# A helical minibinder against a DUF6221 family protein

The starting design was a 94-residue minibinder that rested its first and fifth helices against a DUF6221 family protein from *Micromonospora haikouensis*. All structures here were computed, and every statement about binding is a prediction from a modelled interface rather than a measurement.

Target sequence: MTDDLAMWLDQQLENQRLKGETLKTMAYALPGEAARFLTQTGDFLIGDVYAKRRVLDDAAEYVRNGAEAATDGMAVRVREHLALAYAEQDGYREEWRPT

Starting design: SKKHEIKLEFLAFLAKLIREGDEEVAEEIKEALEAALKGDREKAREIMKKILRKNGVDEEKVEEWVEALLDMPADDLAILLYAVKLSLKEIEKQ

Folding the sequences together gives this model.
């Protein structure tokens, strides 16, 4: 369960990063305002992925550093919350939805 | 993945057509995206096949790229449609 969520979420983040790169590639071929719009949108999607990956890394490190027993589940909850952004994507499991 | 590579090739080709083409090509692309966003899959398919065939895309890629269009989430279609509308506005200023 936890491994499945982590793998699935990583795939969604990578799909988003690739979408962002695709929009920026398309922007190179387009004029003016379209190029600026696609570049800005692509930069946001990529930056959002990097930010979310940093949060996941921090949560994993917090658990490894032997924090309070209550923190054992915090990394799982962080994954569950971040996965909500992708709940409409193929392969999302309702058991991952936070209660 | 293979699916993302096909989508990338397709979108790059559409961008090239908009940059190099006339207003008519950009309008046709806009119509295909509007049909797809409205859920009119057969209209989107017909328009996009015509665009791709007219511009020298071989039949195997036509089928792949039309499927890429029809598989796009509404959010992706909206982003692309807005970009095409911006491009048309720029062309009209010329």
């Amino acid at each position: 369960m936890t491994d499945d969520l982590a793998m699935w979420l990583d795939q969604q983040l990578e799909n988003q990063r690739l979408k962002g790169e695709t929009l920026k590639t398309m922007a190179y071929a387009l004029p003016g305002e379209a190029a600026r719009f696609l570049t800005q949108t692509g930069d946001f999607l990529i930056g959002d992925v990097y930010a979310k990956r940093r949060v996941l890394d921090d949560a994993a490190e917090y658990v490894r550093n032997g924090a309070e027993a209550a923190t054992d589940g915090m990394a799982v909850r962080v994954r569950e919350h971040l996965a909500l952004a992708y709940a409409e994507q193929d392969g999302y499991r309702e058991e991952w939805r936070p209660t | 993945s293979k699916k993302h590579e096909i989508k990338l090739e397709f979108l790059a080709f559409l961008a090239k057509l908009i940059r190099e083409g006339d207003e008519e090509v950009a309008e046709e692309i806009k119509e295909a995206l509007e049909a797809a966003l409205k859920g009119d899959r057969e209209k989107a398919r017909e328009i996009m096949k015509k665009i791709l065939r007219k511009n020298g895309v071989d039949e195997e890629k036509v089928e792949e790229w039309v499927e890429a269009l029809l598989d796009m989430p509404a959010d992706d279609l909206a982003i692309l449609l807005y970009a095409v509308k911006l491009s048309l506005k720029e062309i009209e200023k010329q």

Along the binder's first helix, H4 met target L18 and hydrogen-bonded to target N15, while L8 lay against target T22 and T25. A15 covered target M26 and L30, I18 also met L30, and R19 hydrogen-bonded to the backbone of target A29.

On the fifth helix, D76 formed a salt bridge with target K19. Binder I79, L80, Y82 and A83 faced a hydrophobic patch made of target L23, M26, F37 and L38. Further along, L86 rested on target E33, A34 and F37, and S87 and E90 reached P31 in a target loop.

## 1. A12I and E90D

With A12I and E90D, predicted affinity increased over the starting design. The alanine had made no steady target contact, whereas isoleucine reached target T25. The shorter aspartate gave up close contact with target P31 and only skimmed P31, G32 and E33, while binder R19 eased away from target A29. The added nonpolar contact may explain the gain, although neither change was tested alone. This variant became the reference, the design on which further changes were made and judged.

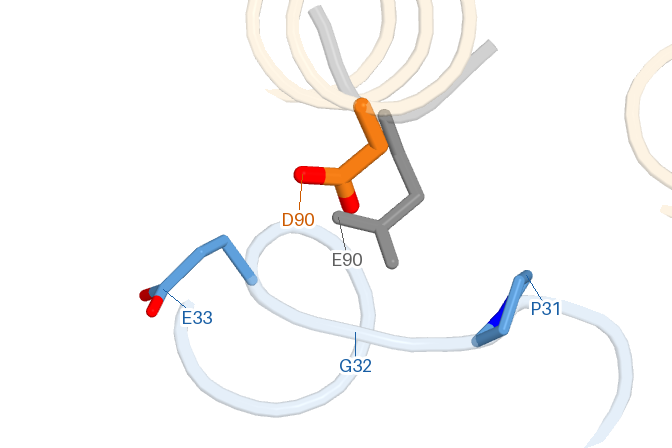
E90D beside target P31, G32 and E33, with the old side chain gray, the new one orange and target residues blue. In every panel, a dashed line is a polar contact in that particular model; the text goes by what most predictions agree on, which may be fewer bonds.

## 2. D76E, I79V, Y82I and D90P

Combining D76E, I79V, Y82I and D90P gave a far poorer predicted binder than the reference. The original residues had supplied the salt bridge to target K19 and contacts with target L23 and F37. The variant could not be placed reliably, so its contacts are unknown. Smaller, beta-branched side chains and a helix-breaking proline may together have unsettled the fifth helix.

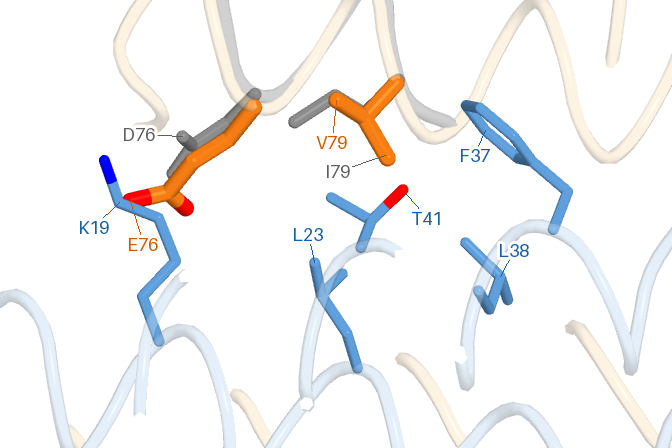
I79V and D76E with target K19, L23, F37, L38 and T41.

## 3. A15E, K16S, I18Y and L80F

The variant carrying A15E, K16S, I18Y and L80F ranked far lower. In the reference, A15, I18 and L80 together covered target M26 and L30, and K16 grazed target A29. No dependable arrangement emerged for the variant. Plausibly, this close, nonpolar fit could not accommodate a carboxylate and two aromatic rings.

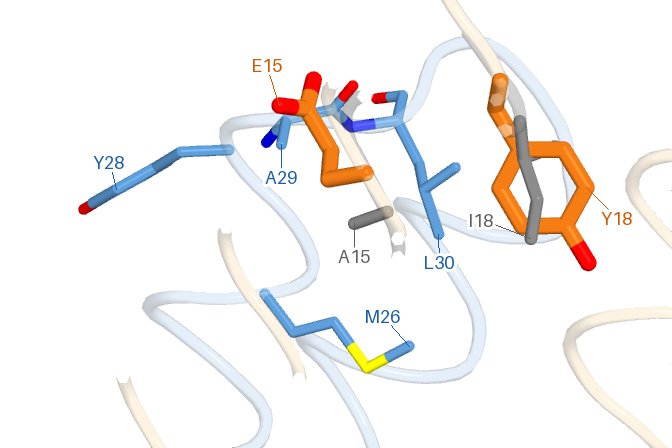
A15E and I18Y laid onto the earlier design's pose, near target M26, Y28, A29 and L30.

## 4. I79L, L80P and D90E

Together, I79L, L80P and D90E were predicted to impair binding severely. The contacts do not explain this: L79 kept target L23 and F37 and added T41, P80 still met target M26, and E90 hydrogen-bonded to the backbone of target E33. One suspect is the proline, which lacks the amide hydrogen needed within a helix.

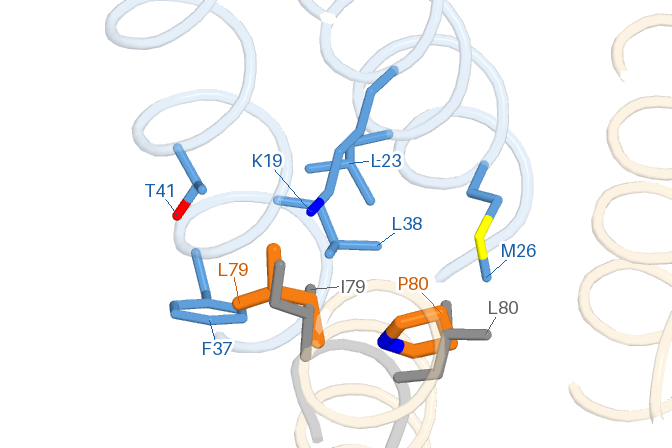
I79L and L80P among target K19, L23, M26, F37, L38 and T41.

## 5. L11I, E23R, Y82F and L86I

Predicted affinity decreased sharply with L11I, E23R, Y82F and L86I. Previously, L86 had spanned target E33, A34 and F37, with Y82 also on F37. Binder L11 had only brushed target T22 and M26, and E23 had no steady partner on the target. The variant's position was too uncertain to trace the loss to any one change.

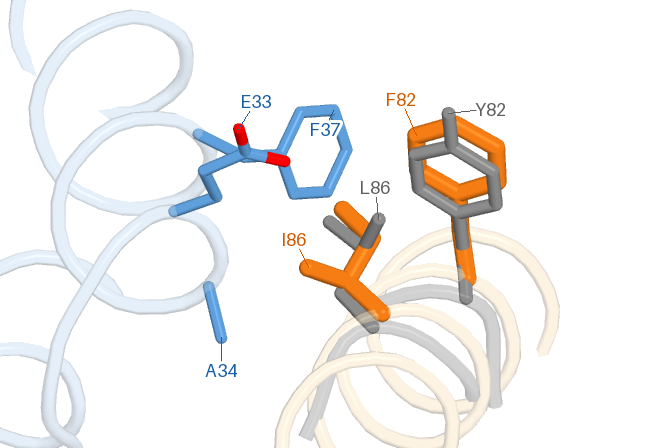
L86I and Y82F beside target E33, A34 and F37.

## 6. H4T, L11D, Y82E and S87R

The changes H4T, L11D, Y82E and S87R produced a much poorer predicted binder. The binder shifted: T4 lacked the histidine's contact with target L18, and D11 lay loosely by target K19. E82 stayed on target F37, and R87 pressed on target L30, which serine had only grazed.

Binder R19, I79 and D90 gained contacts, but L8 lost target T22, I12 lost target T25 and A15 lost target L30. New charges around a largely nonpolar face may have displaced the first helix.

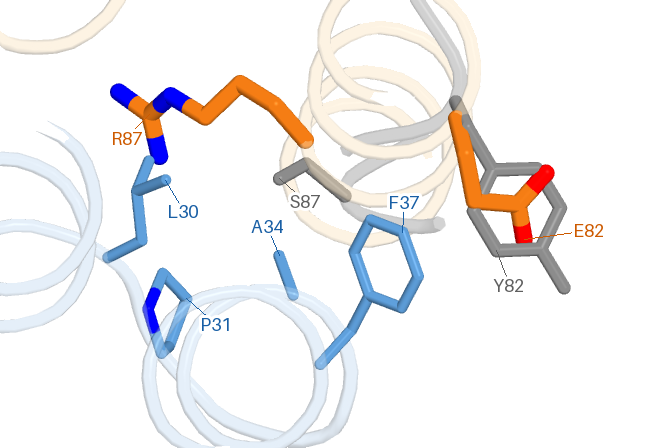
S87R and Y82E with target L30, P31, A34 and F37.

## 7. L11S and Y82F

The pair L11S and Y82F was predicted to be harmless, ranking about level with the reference. Serine settled against target M26, which leucine had touched only lightly, and phenylalanine met target F37 as tyrosine had. The tyrosine hydroxyl therefore seemed dispensable. Neither change was carried forward.

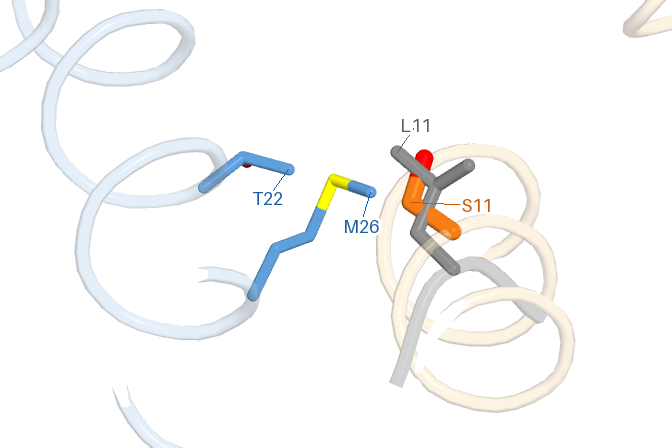
L11S beside target T22 and M26.

## 8. L70V, D76T, Y82R and E92R

With L70V, D76T, Y82R and E92R, the design was a better predicted binder. Threonine replaced the aspartate's salt bridge to target K19 with a hydrogen bond, and neighbouring binder D75 took over the salt bridge. R82 still lay against target F37, as arginine's long chain and flat end group allow, and I79 gained target T41. Positions 70 and 92 made no steady target contact before or after.

The richer polar network around the lysine is a plausible cause, though no change was isolated. All four passed into the new reference.

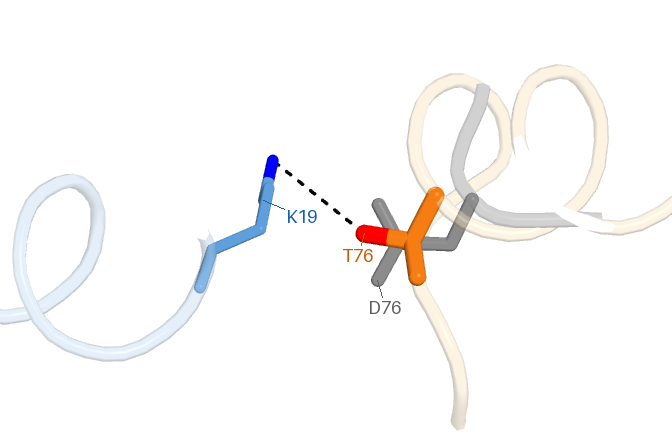
D76T next to target K19.

## 9. K38A, I47L and P73S

Predicted affinity was essentially unchanged by K38A, I47L and P73S. Binder positions 38 and 47, on the second and third helices, had no steady target contact in either form. The new loop serine came just within reach of target K19, apparently too lightly to matter. The reference was retained.

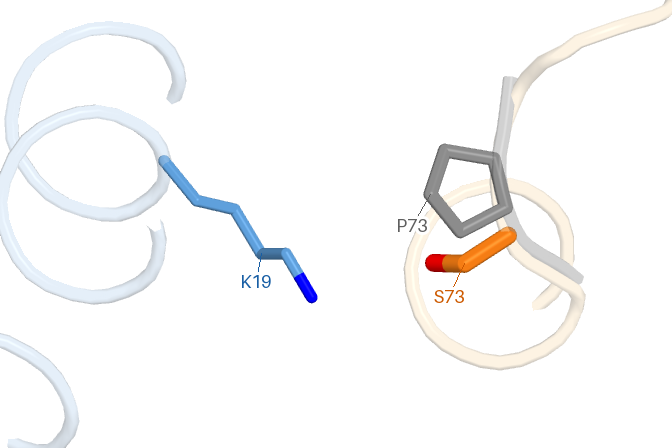
P73S near target K19.

## 10. I18H, D75E and A83F

The combination of I18H, D75E and A83F was predicted to be very harmful. In the reference, I18 met target L30, D75 paired with target K19, and A83 sat against target L38. The variant found no reliable placement. A phenyl ring where a methyl group had fitted could have forced the helices apart, but the other changes may share the blame.

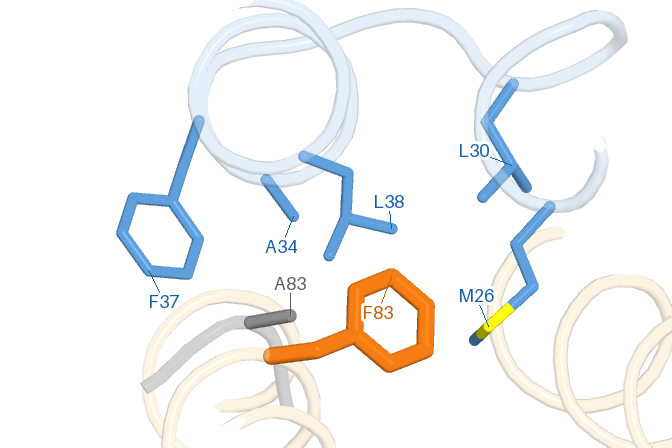
A83F among target M26, L30, A34, F37 and L38.

## 11. K2R and H4N

The variant with K2R and H4N ranked about the same as the reference. Position 2 stayed free of steady target contact, and asparagine only brushed target L18, where histidine had rested. That contact at the start of the first helix appeared to contribute little. The changes were not kept.

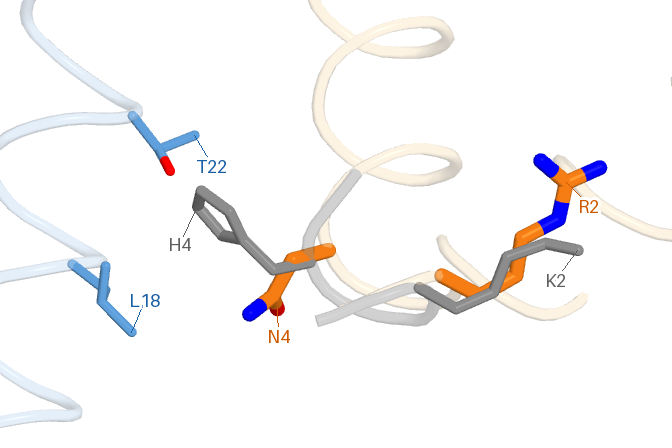
H4N and K2R with target L18 and T22.

## 12. L80V and R82L

Predicted affinity decreased with L80V and R82L. Position 80 still met target M26 and position 82 still met target F37, so the contacts offer no direct explanation. Valine is shorter than leucine and less suited to a helix, and the loss of arginine removed a charge; either could have mattered.

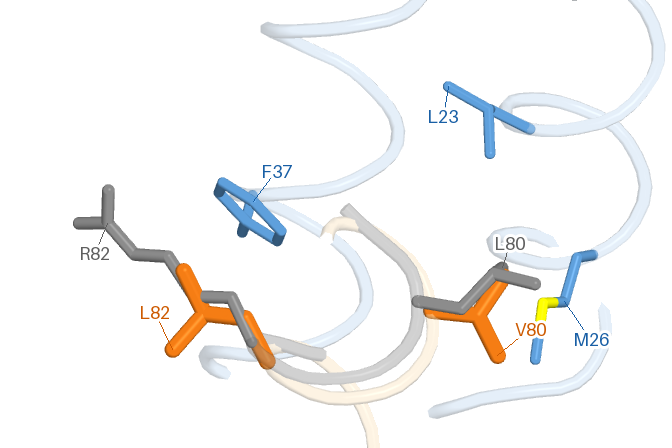
L80V and R82L beside target L23, M26 and F37.

## 13. A15P, I79L and L86F

Introducing A15P, I79L and L86F made a far poorer predicted binder. L79 kept target T41 but lost L23 and F37. P15 added target A29 to the alanine's partners, and F86 kept those of the leucine. Elsewhere, binder L11 and D90 gained contacts while L8 lost target T25. Thinner coverage of the hydrophobic patch and a proline within the first helix are both credible causes.

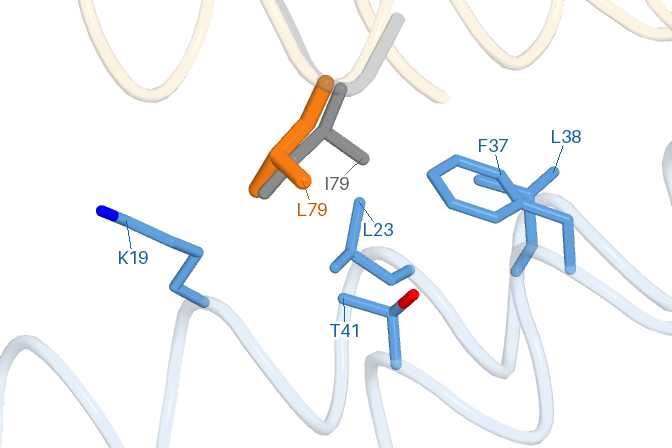
I79L with target K19, L23, F37, L38 and T41.

## 14. A15I, I18M, L86V and S87L

The set A15I, I18M, L86V and S87L was predicted to impair binding greatly. Binder A15 and I18 had converged on target L30, with S87 lightly alongside, while L86 covered target E33, A34 and F37. The new complex could not be modelled with confidence. Extra bulk at positions 15 and 87 may have crowded the target loop.

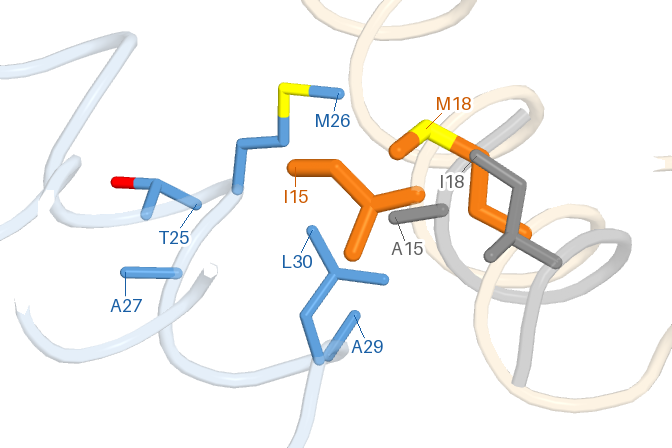
A15I and I18M laid onto the earlier design's pose, with target T25, M26, A27, A29 and L30.

## 15. A15W, I79F, R82L and A83I

With A15W, I79F, R82L and A83I, the design ranked far below the reference. The replaced residues had covered much of the target's nonpolar surface, including L23, M26, L30, F37 and L38. No trustworthy placement was found. Enlarging both alanines and the isoleucine at once probably overfilled the interface.

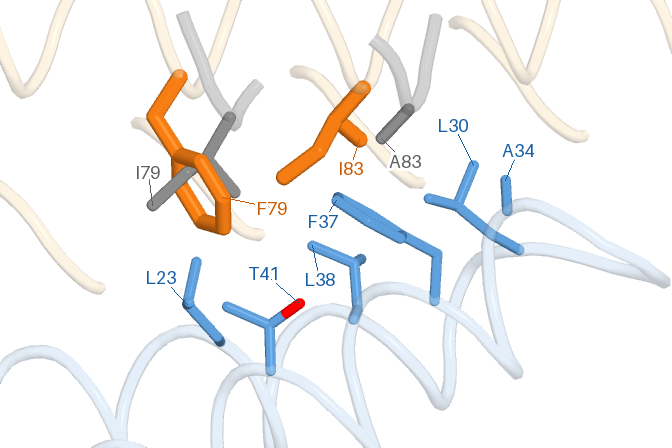
I79F and A83I among target L23, L30, A34, F37, L38 and T41.

## 16. T76S, I79V, L86I and D90A

Taken together, T76S, I79V, L86I and D90A were predicted to be harmful. Serine lost the threonine's hydrogen bond to target K19, and A90 gave up the faint contacts around target P31. V79 and I86 kept their predecessors' partners. The missing hydrogen bond was the clearest difference, although a looser hydrophobic fit may also have contributed.

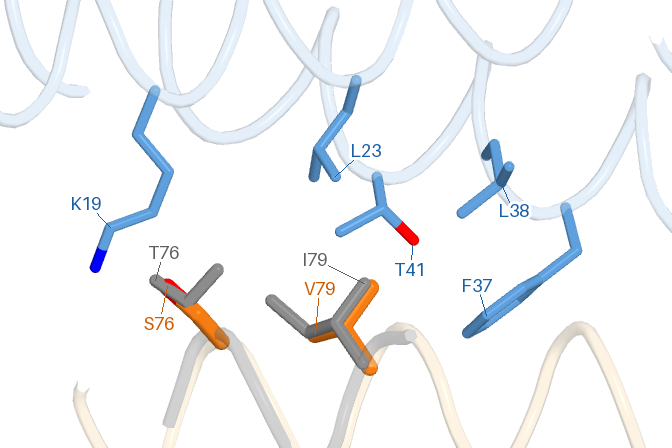
I79V and T76S with target K19, L23, F37, L38 and T41.

## 17. T76Q, R82Y and L86V

Predicted affinity decreased steeply with T76Q, R82Y and L86V. Glutamine only skimmed target K19, T22 and L23, without the threonine's hydrogen bond. Y82 stayed on target F37, but the shorter V86 no longer reached that ring, keeping only target E33 and A34. These losses apparently outweighed a new contact between binder L11 and target M26.

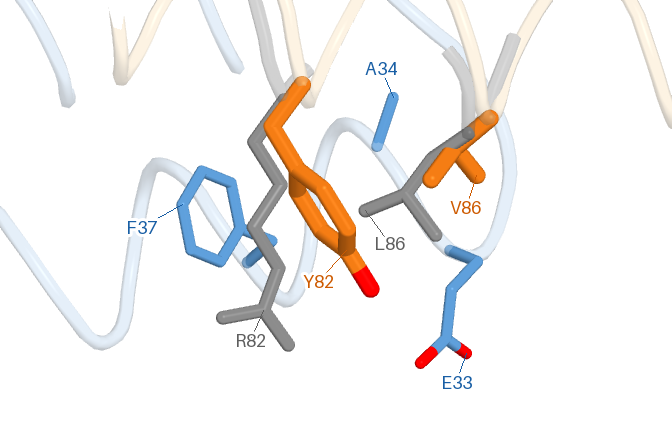
L86V and R82Y beside target E33, A34 and F37.

## 18. L8A, I18V and R19G

The changes L8A, I18V and R19G were jointly predicted to be helpful. A8 kept target T22 but released T25, V18 still met target L30, and G19, like the arginine, made only glancing contact. Meanwhile, binder L11 settled onto target T22 and M26, and T76 fitted more closely against target K19. Smaller side chains may have let the first helix seat more snugly. All three changes were carried forward.

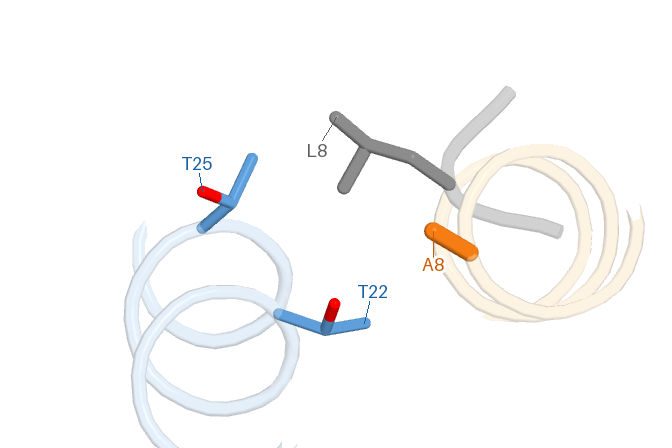
L8A beside target T22 and T25.

## The final design and what the target favors

Variant 18 was the best design overall and a far better predicted binder than the start, with a confidently modelled interface. It carried L8A, A12I, I18V, R19G, L70V, D76T, Y82R, E90D and E92R.

Final design: SKKHEIKAEFLIFLAKLVGEGDEEVAEEIKEALEAALKGDREKAREIMKKILRKNGVDEEKVEEWVEALVDMPADTLAILLRAVKLSLKDIRKQ

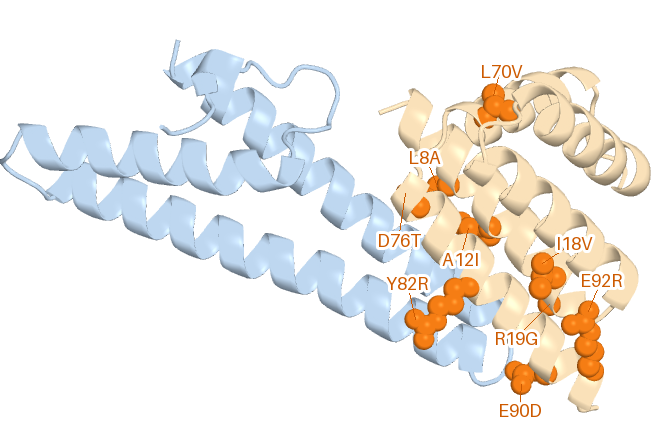
The whole final complex, with the target pale blue, the binder pale orange and side chains that differ from the start as orange spheres.

The predictions favor a closely fitted nonpolar face on two intact helices. On the fifth, medium aliphatic side chains carried the interface: I79 on target L23, F37 and T41, L80 on target M26, and L86 on target E33, A34 and F37. Position 82 could cover F37 with an aromatic ring or arginine. On the first helix, L11, I12 and V18 together covered target T22, T25, M26 and L30, and small residues sufficed at positions 8 and 19.

At the polar edge, the predictions favor an acid at binder position 75 and threonine at 76, both engaging target K19. The final model also paired binder K89 with target E33.

The predictions also favor keeping alanine at binder positions 15 and 83, against target M26 and L38 respectively. Every variant that replaced either ranked far lower, as did every variant that put proline into an interface helix, and those replacing I79, L80 or L86 all lost ground. Because these changes always came with others, they are best read as things to avoid on suspicion: bulk where the helices approach closely, proline within them, and reshaping of the aliphatic centre.